# Engineering a nanobody against Bacillus subtilis CapC

The target is PGA biosynthesis protein CapC from Bacillus subtilis.

Target sequence: MFGSDLYIALILGVLLSLIFAEKTGIVPAGLVVPGYLGLVFNQPVFILLVLLVSLLTYVIVKYGLSKFMILYGRRKFAAMLITGIVLKIAFDFLYPIVPFEIAEFRGIGIIVPGLIANTIQKQGLTITFGSTLLLSGATFAIMFVYYLI

Starting nanobody, numbered sequentially along the chain: QVQLVESGGGLVQPGGSLRLSCAASGFTFGSNYPLGMGWFRQAPGQGLEAVAAIKVKKGIAYYADSVKGRFTISRDNSKNTLYLQMNSLRAEDTAVYYCAATNNLVLSSPHPYDYWGQGTLVTVSS

Structure prediction before any mutation:
């Protein structure tokens, strides 16, 4: 199996996210998200697609589903996650050529858009995207230097 | 300009061995670039399959489960050459083999590889 050492990036992303949350009070989307996106941070199409699908998930739940249902707490989280999973699967079916998946972490990849969308709902768009990109970039930089040295 | 040129393909009987070479130009092995290199293969009528990959600087090697124990990936930084030693070849190993290079951390998918060779045909047949 390729990339068994890639779990180091996930652990690093979690550690950076926890340190960031302690210092700033801002928690990035899902603790595993910065590590996951950090592995592909130098692939801008991948990053853009993740952010776009997560934004679509947020919009669909906030302005679509919540008009027909009362969503709060765990129900809202579940709606974000399920909607994100559905959009990710639909995108992969319609555009299978576009790189939008890390094969070693397929289970994590399918939930990432929903996790980001839930964090947008909690902390706002700008803070969520900014913190997620910052921590993903930091994770990428550390891992890139680690493999160069 | 990065260029990759494969060689060493050909016809071999089942159980035989071949050694593929990938000569690289436009960068120097053992520097900061590229981070990784790999071998991919494409059988007739099928998609690309990852065979083996290596982190060039540290020499950490990765193998597909179908070739583990039979194939060995290596590199010679002084010659800027990537090697794939293929032993105990089977008919199902028949494919066009491609060398590829990338600066991405994930080596298992053909999509993030930026530089590709032209391919060399390996045929395993009685």
């Amino acid at each position: 199996m390729f990339g068994s050492d890639l779990y180091i990036a996930l652990i690093l992303g979690v550690l950076l996210s926890l340190i960031f949350a302690e210092k700033t009070g801002i928690v990035p989307a899902g603790l595993v998200v910065p590590g996951y996106l950090g592995l592909v941070f130098n692939q801008p199409v991948f990053i853009l697609l993740v952010l776009l699908v997560s934004l679509l998930t947020y919009v669909i739940v906030k302005y679509g589903l919540s008009k027909f249902m009362i969503l709060y707490g765990r129900r809202k989280f579940a709606a974000m996650l399920i909607t994100g999973i559905v959009l990710k699967i639909a995108f992969d079916f319609l555009y299978p050529i576009v790189p939008f998946e890390i094969a070693e972490f397929r289970g994590i990849g399918i939930i990432v858009p929903g996790l980001i969308a839930n964090t947008i709902q909690k902390q706002g768009l700008t803070i969520t995207f900014g913190s997620t990109l910052l921590l993903s970039g930091a994770t990428f930089a550390i891992m890139f230097v680690y493999y160069l040295i | 300009q990065v260029q990759l040129v494969e060689s060493g393909g050909g016809l071999v009987q089942p159980g035989g061995s071949l050694r593929l070479s990938c000569a690289a130009s436009g960068f120097t092995f053992g520097s900061n670039y590229p981070l990784g290199m790999g071998w991919f293969r494409q059988a007739p009528g099928q998609g690309l399959e990852a065979v083996a990959a290596i982190k060039v600087k540290k020499g950490i090697a990765y193998y597909a489960d179908s070739v583990k124990g039979r194939f060995t990936i290596s590199r010679d930084n002084s010659k800027n050459t990537l090697y794939l030693q293929m032993n105990s070849l089977r008919a199902e190993d028949t494919a066009v083999y491609y060398c590829a290079a990338t600066n991405n951390l994930v080596l298992s998918s053909p999509h993030p590889y930026d530089y590709w060779g032209q391919g060399t045909l390996v045929t395993v047949s009685s």

All structures and outcomes described here are computational predictions, not measurements.

## CDR3 and the hydrophobic patch

The first candidate changes nanobody leucine 105 to phenylalanine and serine 108 to aspartate, and the pair is predicted to be deleterious. In the starting design, Leu105 lies against a hydrophobic patch formed by CapC Leu39, Phe140, Met143, Phe144 and Tyr147, while Ser108 touches CapC Phe2 and hydrogen bonds to CapC Glu104. A ring might crowd the patch, and aspartate might repel the glutamate, but the new complex is too uncertain to tell. The starting design remains the template, the best design so far, on which the next candidate is built.

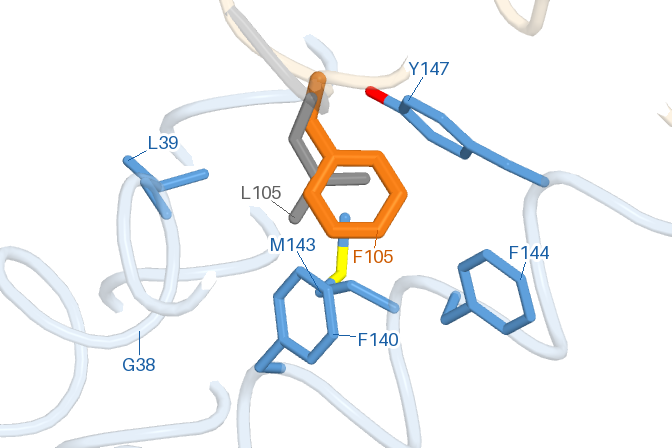
Leucine 105 to phenylalanine, with the old side chain gray, the new one orange, and CapC residues including Leu39, Phe140 and Met143 blue. Only one of the repeated predictions is pictured each time, with dashes for its possible hydrogen bonds; some don't hold up in repeat predictions, and the text doesn't count them.

## CDR2 and the two ends of CapC

Changing lysine 55 to arginine and lysine 57 to arginine makes the modelled interaction stronger. Arg55 keeps the lysine's contact with CapC Tyr147 and adds a salt bridge to CapC Asp5. Arg57 still touches CapC Leu148 but loses the hydrogen bond to its backbone. The longer reach of arginine toward Asp5 is a plausible source of the gain, although the replacements are not tested separately. Both enter the template.

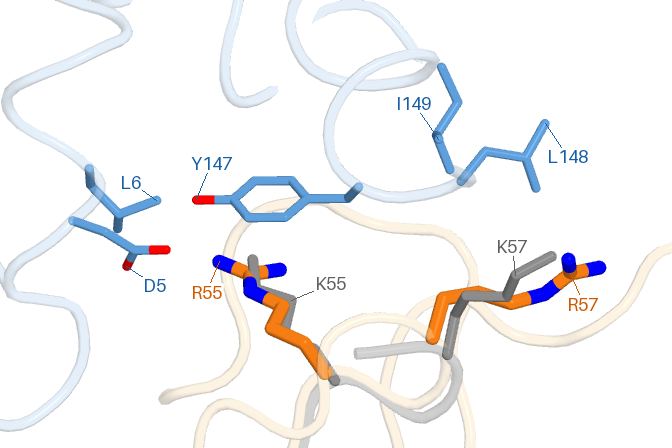
Lysine 55 to arginine and lysine 57 to arginine, with CapC Asp5, Tyr147 and Leu148.

Next, tyrosine 62 to glutamine is predicted to be slightly beneficial. Like the tyrosine, Gln62 touches CapC Phe2 and hydrogen bonds to CapC Asp5, but it also bonds to the backbone of CapC Gly3. Next door, nanobody Tyr63 gains a backbone-to-backbone hydrogen bond with CapC Met1. The slimmer, more flexible amide may let the target's N-terminus settle against this strand. Gln62 is carried forward.

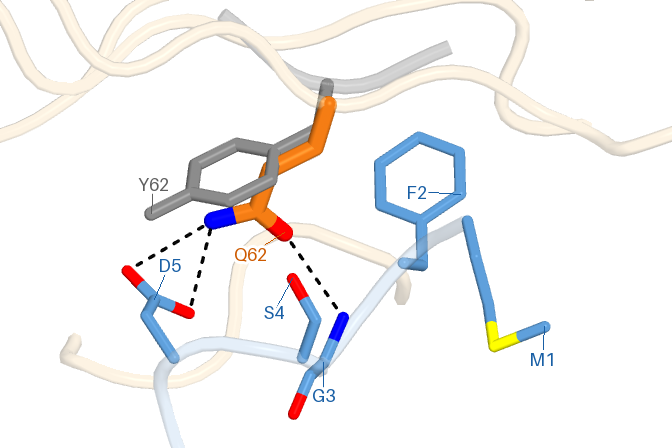
Tyrosine 62 to glutamine, beside CapC Met1 through Asp5.

## Position 108 and the surrounding loops

Serine 108 to glycine is expected to hurt. Removing the side chain eliminates the hydrogen bond to CapC Glu104 and leaves only a glancing contact with CapC Phe2. Nanobody His111 also parts from CapC Pro99, and Tyr63 loses its backbone bond. This isolated replacement suggests that the small hydroxyl is useful, though glycine may also loosen the loop. The template keeps Ser108.

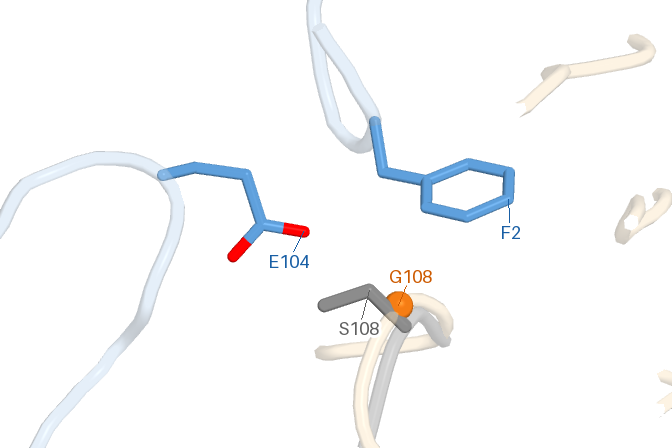
Serine 108 to glycine, with CapC Phe2 and Glu104.

A candidate combining alanine 53 to valine, leucine 105 to isoleucine, valine 106 to phenylalanine and serine 108 to isoleucine is predicted to be strongly deleterious. In the template, Ala53 meets CapC Phe2 and Val106 meets CapC Ile102. The replacements add bulk at both sites, move the branch point at 105 and remove the hydroxyl at 108. No reliable arrangement of the complex emerges, so poor fit is only a possible explanation, and the set is discarded.

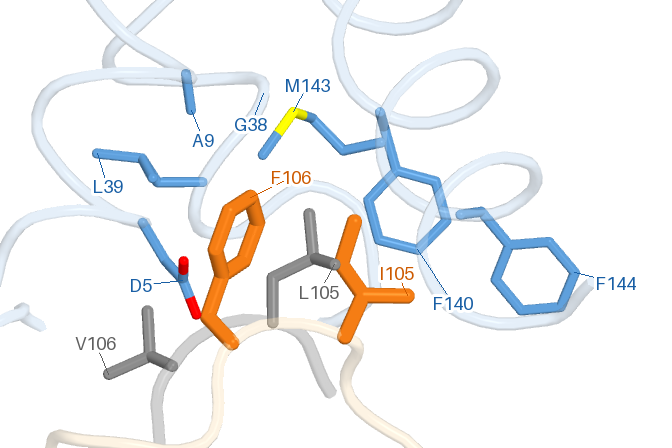
Leucine 105 to isoleucine and valine 106 to phenylalanine, with CapC Leu39, Phe140, Met143 and Phe144.

With asparagine 104 to tyrosine, valine 106 to leucine, serine 108 to methionine and proline 112 to tryptophan, the modelled interaction gets much weaker. The template's Asn104 hydrogen bonds to CapC Asn42, so this candidate replaces the partners of both Asn42 and Glu104 while enlarging every altered side chain. CDR3 may be unable to accommodate that volume, but the new contacts cannot be placed with confidence. The template stands.

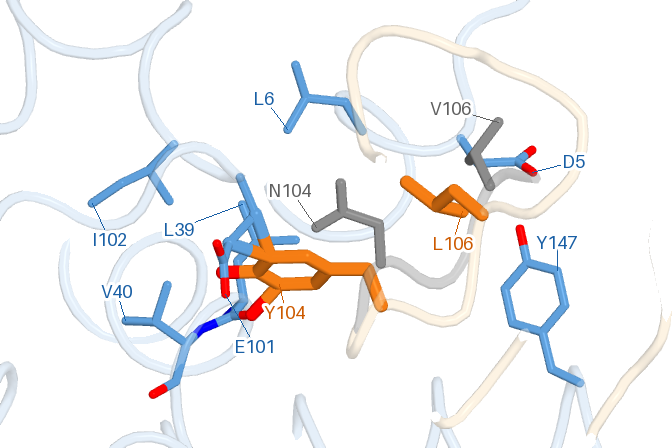
Valine 106 to leucine and asparagine 104 to tyrosine, with the old nanobody laid onto the new pose near CapC Leu39, Val40 and Ile102.

Glycine 30 to glutamate, leucine 35 to phenylalanine, glutamine 62 to tyrosine and serine 108 to aspartate are together expected to hurt considerably. Position 30 has no lasting target contact either way, and Phe35 meets the same CapC residues as the leucine: Phe144, Tyr147 and Leu148. The clearer losses are polar, as Tyr62 lacks the bond to CapC Gly3 and Asp108 lacks the bond to CapC Glu104, whose negative charge it shares. The blame cannot be apportioned, and none of the replacements is kept.

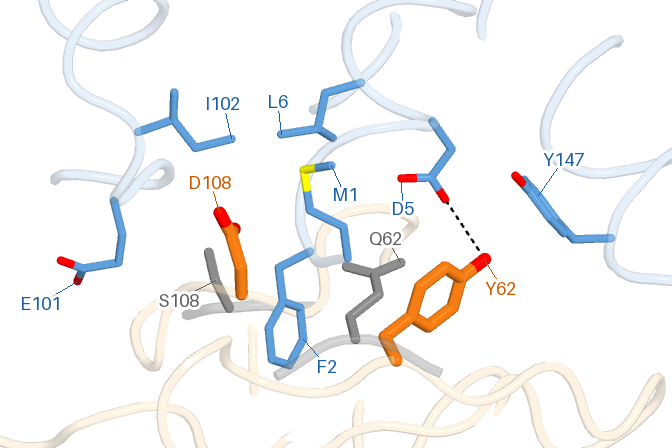
Glutamine 62 to tyrosine and serine 108 to aspartate, with CapC Met1, Phe2 and Asp5.

The next candidate carries leucine 35 to methionine, arginine 55 to tryptophan, glutamine 62 to serine and serine 108 to tyrosine, and is predicted to be deleterious. Met35 preserves the leucine's contacts. Trp55 trades the salt bridge with CapC Asp5 for a hydrogen bond, and the short Ser62 loses the glutamine's hydrogen bonds. Tyr108 leaves CapC Glu104 to spread over CapC Phe2, Gly3, Asp5 and Leu6, bonding to Asp5. This wider footprint apparently fails to repay the losses, so the template is unchanged.

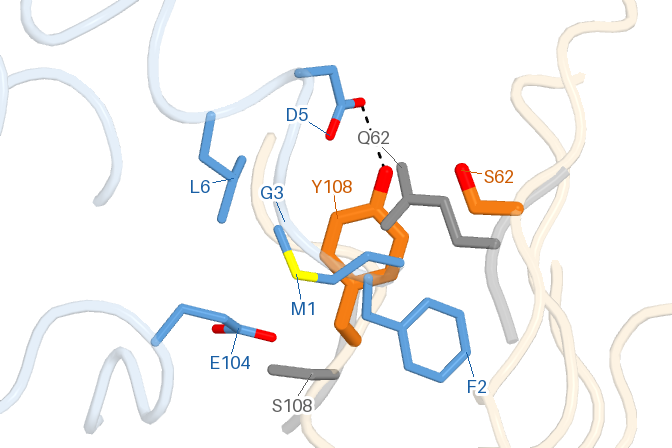
Serine 108 to tyrosine and glutamine 62 to serine, with CapC Phe2, Asp5, Leu6 and Glu104.

Combining arginine 55 to lysine, leucine 105 to phenylalanine, serine 108 to glycine and proline 112 to alanine makes the modelled interaction far weaker. Gly108 is already unfavorable alone, and here the side chains facing CapC Asp5 and the hydrophobic patch change as well. The penalties may accumulate, although the predicted complex is too doubtful to show how. The candidate is set aside.

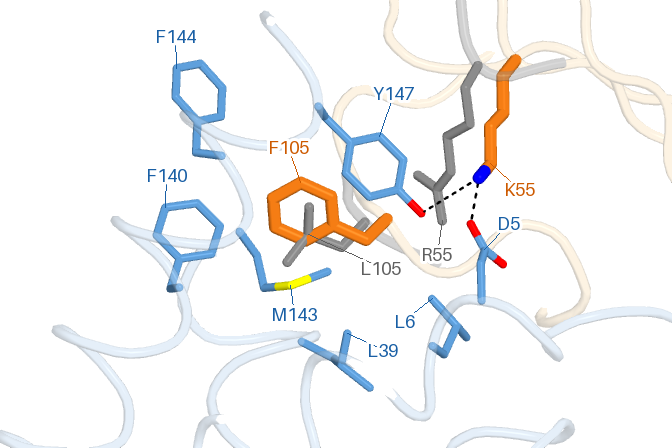
Leucine 105 to phenylalanine and arginine 55 to lysine, with CapC Asp5, Leu39, Phe140 and Tyr147.

## CDR1 and the rim of the interface

Asparagine 32 to proline, glycine 36 to alanine, alanine 61 to threonine and proline 112 to leucine are jointly predicted to be beneficial. Pro32 rests against CapC Leu148, where the template's asparagine has no stable contact, and Leu112 lies against CapC Gln43, which the proline only grazes. Unchanged residues gain too: Tyr33 reaches CapC Phe144, Asn104 bonds to CapC Gln43, and Leu107 meets CapC Phe2, although Leu35 leaves CapC Tyr147. Ala36 and Thr61 do not consistently touch the target, so any contribution from them is probably indirect. All four replacements join the template.

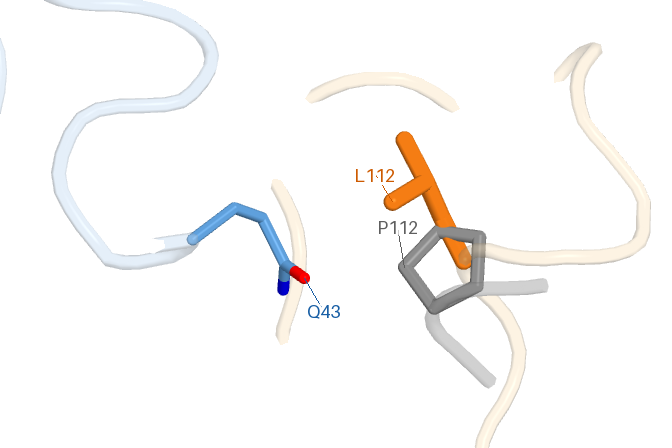
Proline 112 to leucine, beside CapC Gln43.

On this template, leucine 35 to phenylalanine is expected to hurt greatly. Leu35 spans CapC Phe144 and Leu148, whereas the ring retains only Phe144. Nanobody Leu105 also loses CapC Met143. A rigid aromatic group may disturb the neighboring packing even though its hydrophobicity suits the surface. Leu35 stays.

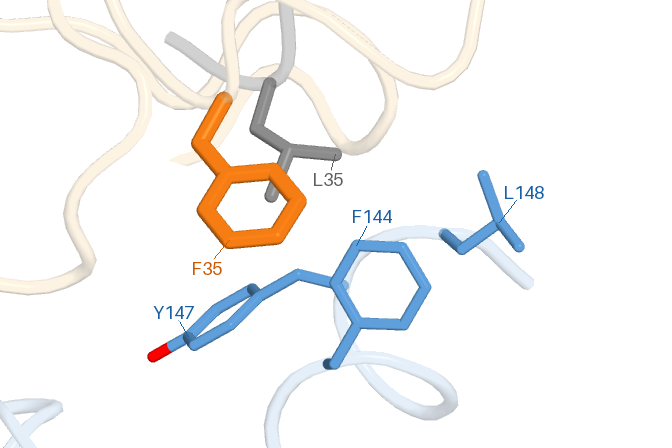
Leucine 35 to phenylalanine, with CapC Phe144, Tyr147 and Leu148.

## Around CapC Asp5 and Tyr147

A candidate with proline 32 to asparagine, arginine 55 to tyrosine, arginine 57 to lysine and threonine 61 to proline is predicted to be neutral. Asn32 only brushes CapC Leu148, and Tyr55 offers CapC Asp5 a hydrogen bond in place of the salt bridge. However, Lys57 settles against CapC Leu148 and Ile149, which the arginine hardly reaches, and nanobody Leu35 and Ile60 pick up CapC Tyr147. Gains and losses appear to cancel, and the template is retained.

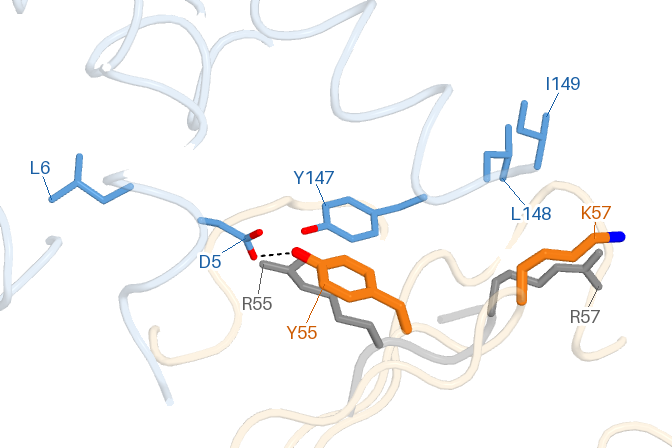
Arginine 55 to tyrosine and arginine 57 to lysine, with CapC Asp5, Tyr147, Leu148 and Ile149.

After arginine 55 to lysine and glutamine 62 to tyrosine, the modelled interaction gets much weaker. Lys55 does form a salt bridge with CapC Asp5 here, so that bridge alone cannot explain the template's advantage. Tyr62 touches CapC Met1 instead of Phe2 and lacks the bond to Gly3. Meanwhile, nanobody Pro32 loses CapC Leu148, and Tyr33 and Leu35 both lose CapC Phe144. The pair seems to shift how the nanobody sits, and neither reversion is adopted.

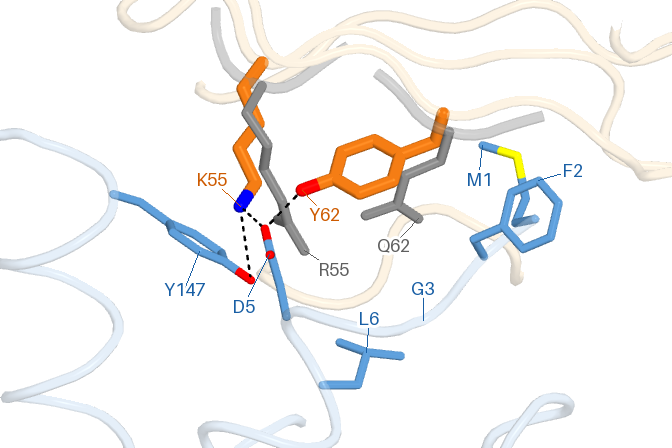
Glutamine 62 to tyrosine and arginine 55 to lysine, with CapC Met1, Phe2, Asp5 and Tyr147.

Taken alone, arginine 55 to tyrosine is predicted to be deleterious. The ring keeps contact with CapC Tyr147 and hydrogen bonds to CapC Asp5, but supplies no complementary charge. The bonds from nanobody Gln62 and Tyr63 to the target backbone also disappear. This suggests that the accompanying replacements compensate for Tyr55 in the earlier neutral candidate. Arg55 remains.

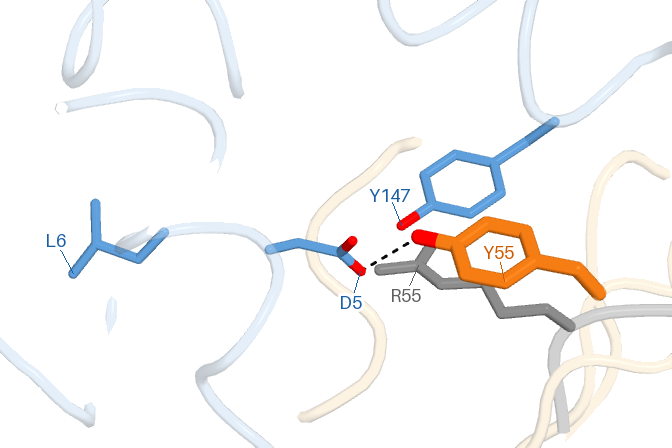
Arginine 55 to tyrosine, with CapC Asp5, Leu6 and Tyr147.

Leucine 105 to phenylalanine, now by itself, weakens the modelled interaction. Phe105 keeps CapC Leu39, Phe140, Met143 and Tyr147 and adds Phe144. Elsewhere, despite new contacts from nanobody Pro32 and Lys58, Leu35 loses CapC Leu148, Ala53 loses CapC Phe2, and Tyr63 loses its bond to CapC Met1. The larger side chain may fit locally at the expense of the wider interface. The template keeps Leu105.

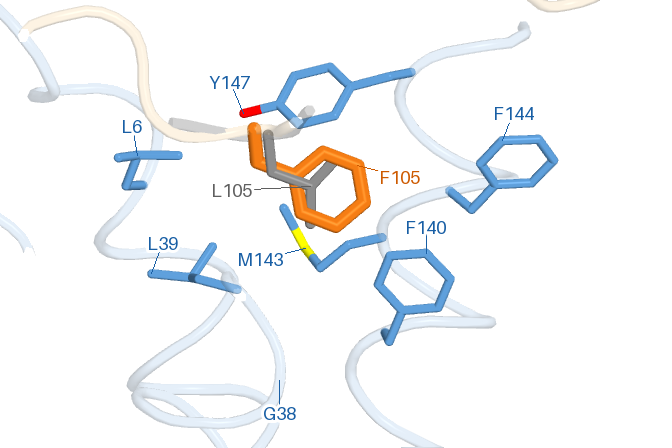
Leucine 105 to phenylalanine, among CapC Leu39, Phe140, Met143, Phe144 and Tyr147.

Proline 32 to glycine, tyrosine 33 to phenylalanine, glutamine 62 to tyrosine and aspartate 114 to proline are together expected to make little difference. Gly32 largely releases CapC Leu148, but Phe33 takes up that contact, and position 114 stays clear of the target. Tyr62 bonds to CapC Asp5 but not Gly3, and the Arg55 salt bridge is lost. New contacts from nanobody Arg57 and Lys58 to CapC Ile149 may compensate, though the contacts do not fully explain the tolerance. The template is unchanged.

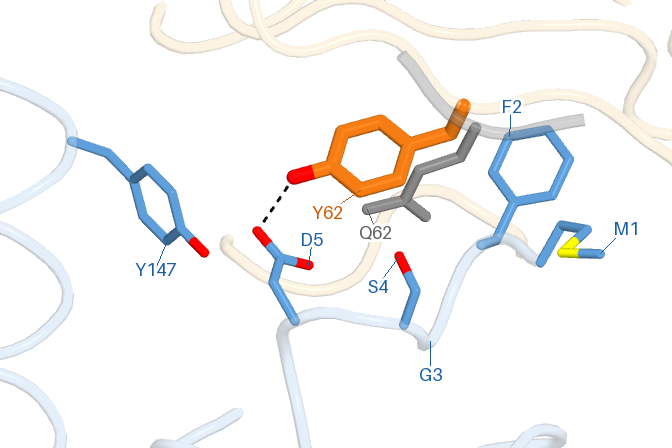
Glutamine 62 to tyrosine, with CapC Phe2, Gly3 and Asp5.

## The assembled interface

The best design carries Pro32, Ala36, Arg55, Arg57, Thr61, Gln62 and Leu112. Its interface is predicted with confidence, and its modelled interaction is much stronger than that of the starting nanobody.

Final sequence: QVQLVESGGGLVQPGGSLRLSCAASGFTFGSPYPLAMGWFRQAPGQGLEAVAAIRVRKGITQYADSVKGRFTISRDNSKNTLYLQMNSLRAEDTAVYYCAATNNLVLSSPHLYDYWGQGTLVTVSS

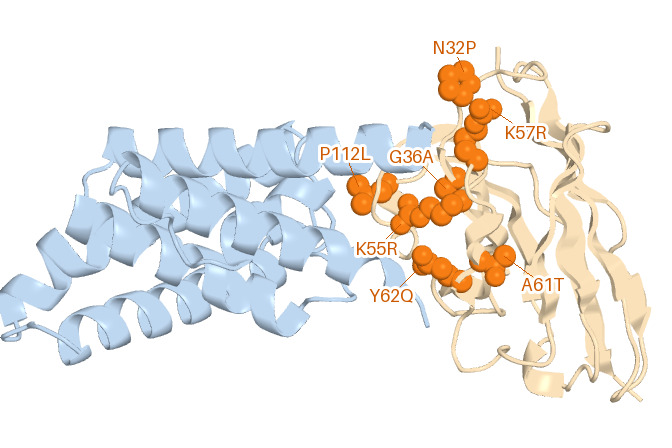
The final complex, with CapC pale blue, the nanobody pale orange, and side chains that differ from the start as orange spheres.

The predictions favor a binder that covers CapC's hydrophobic surface with moderately sized aliphatic side chains: leucine at 105 against CapC Leu39, Phe140, Met143 and Tyr147, and leucine at 35 against CapC Phe144 and Leu148. Pro32 and Leu112 extend the contact at the rim, although they are supported only as part of a group.

Around this packing, the predictions favor well-placed polar groups. Arginine at 55 pairs with CapC Asp5 while lying against Tyr147, serine at 108 bonds to CapC Glu104, and asparagine at 104, never varied alone, bonds to CapC Asn42 and Gln43. Glutamine at 62 has a slight edge over tyrosine along the target's N-terminal backbone.

The replacements to avoid are phenylalanine at 35 or 105, glycine at 108 and an uncompensated tyrosine at 55. Acidic or bulky residues at 108 also fare poorly in every combination tried. On this target, a side chain that touches more residues can still be predicted to hurt, probably because it unsettles the contacts around it.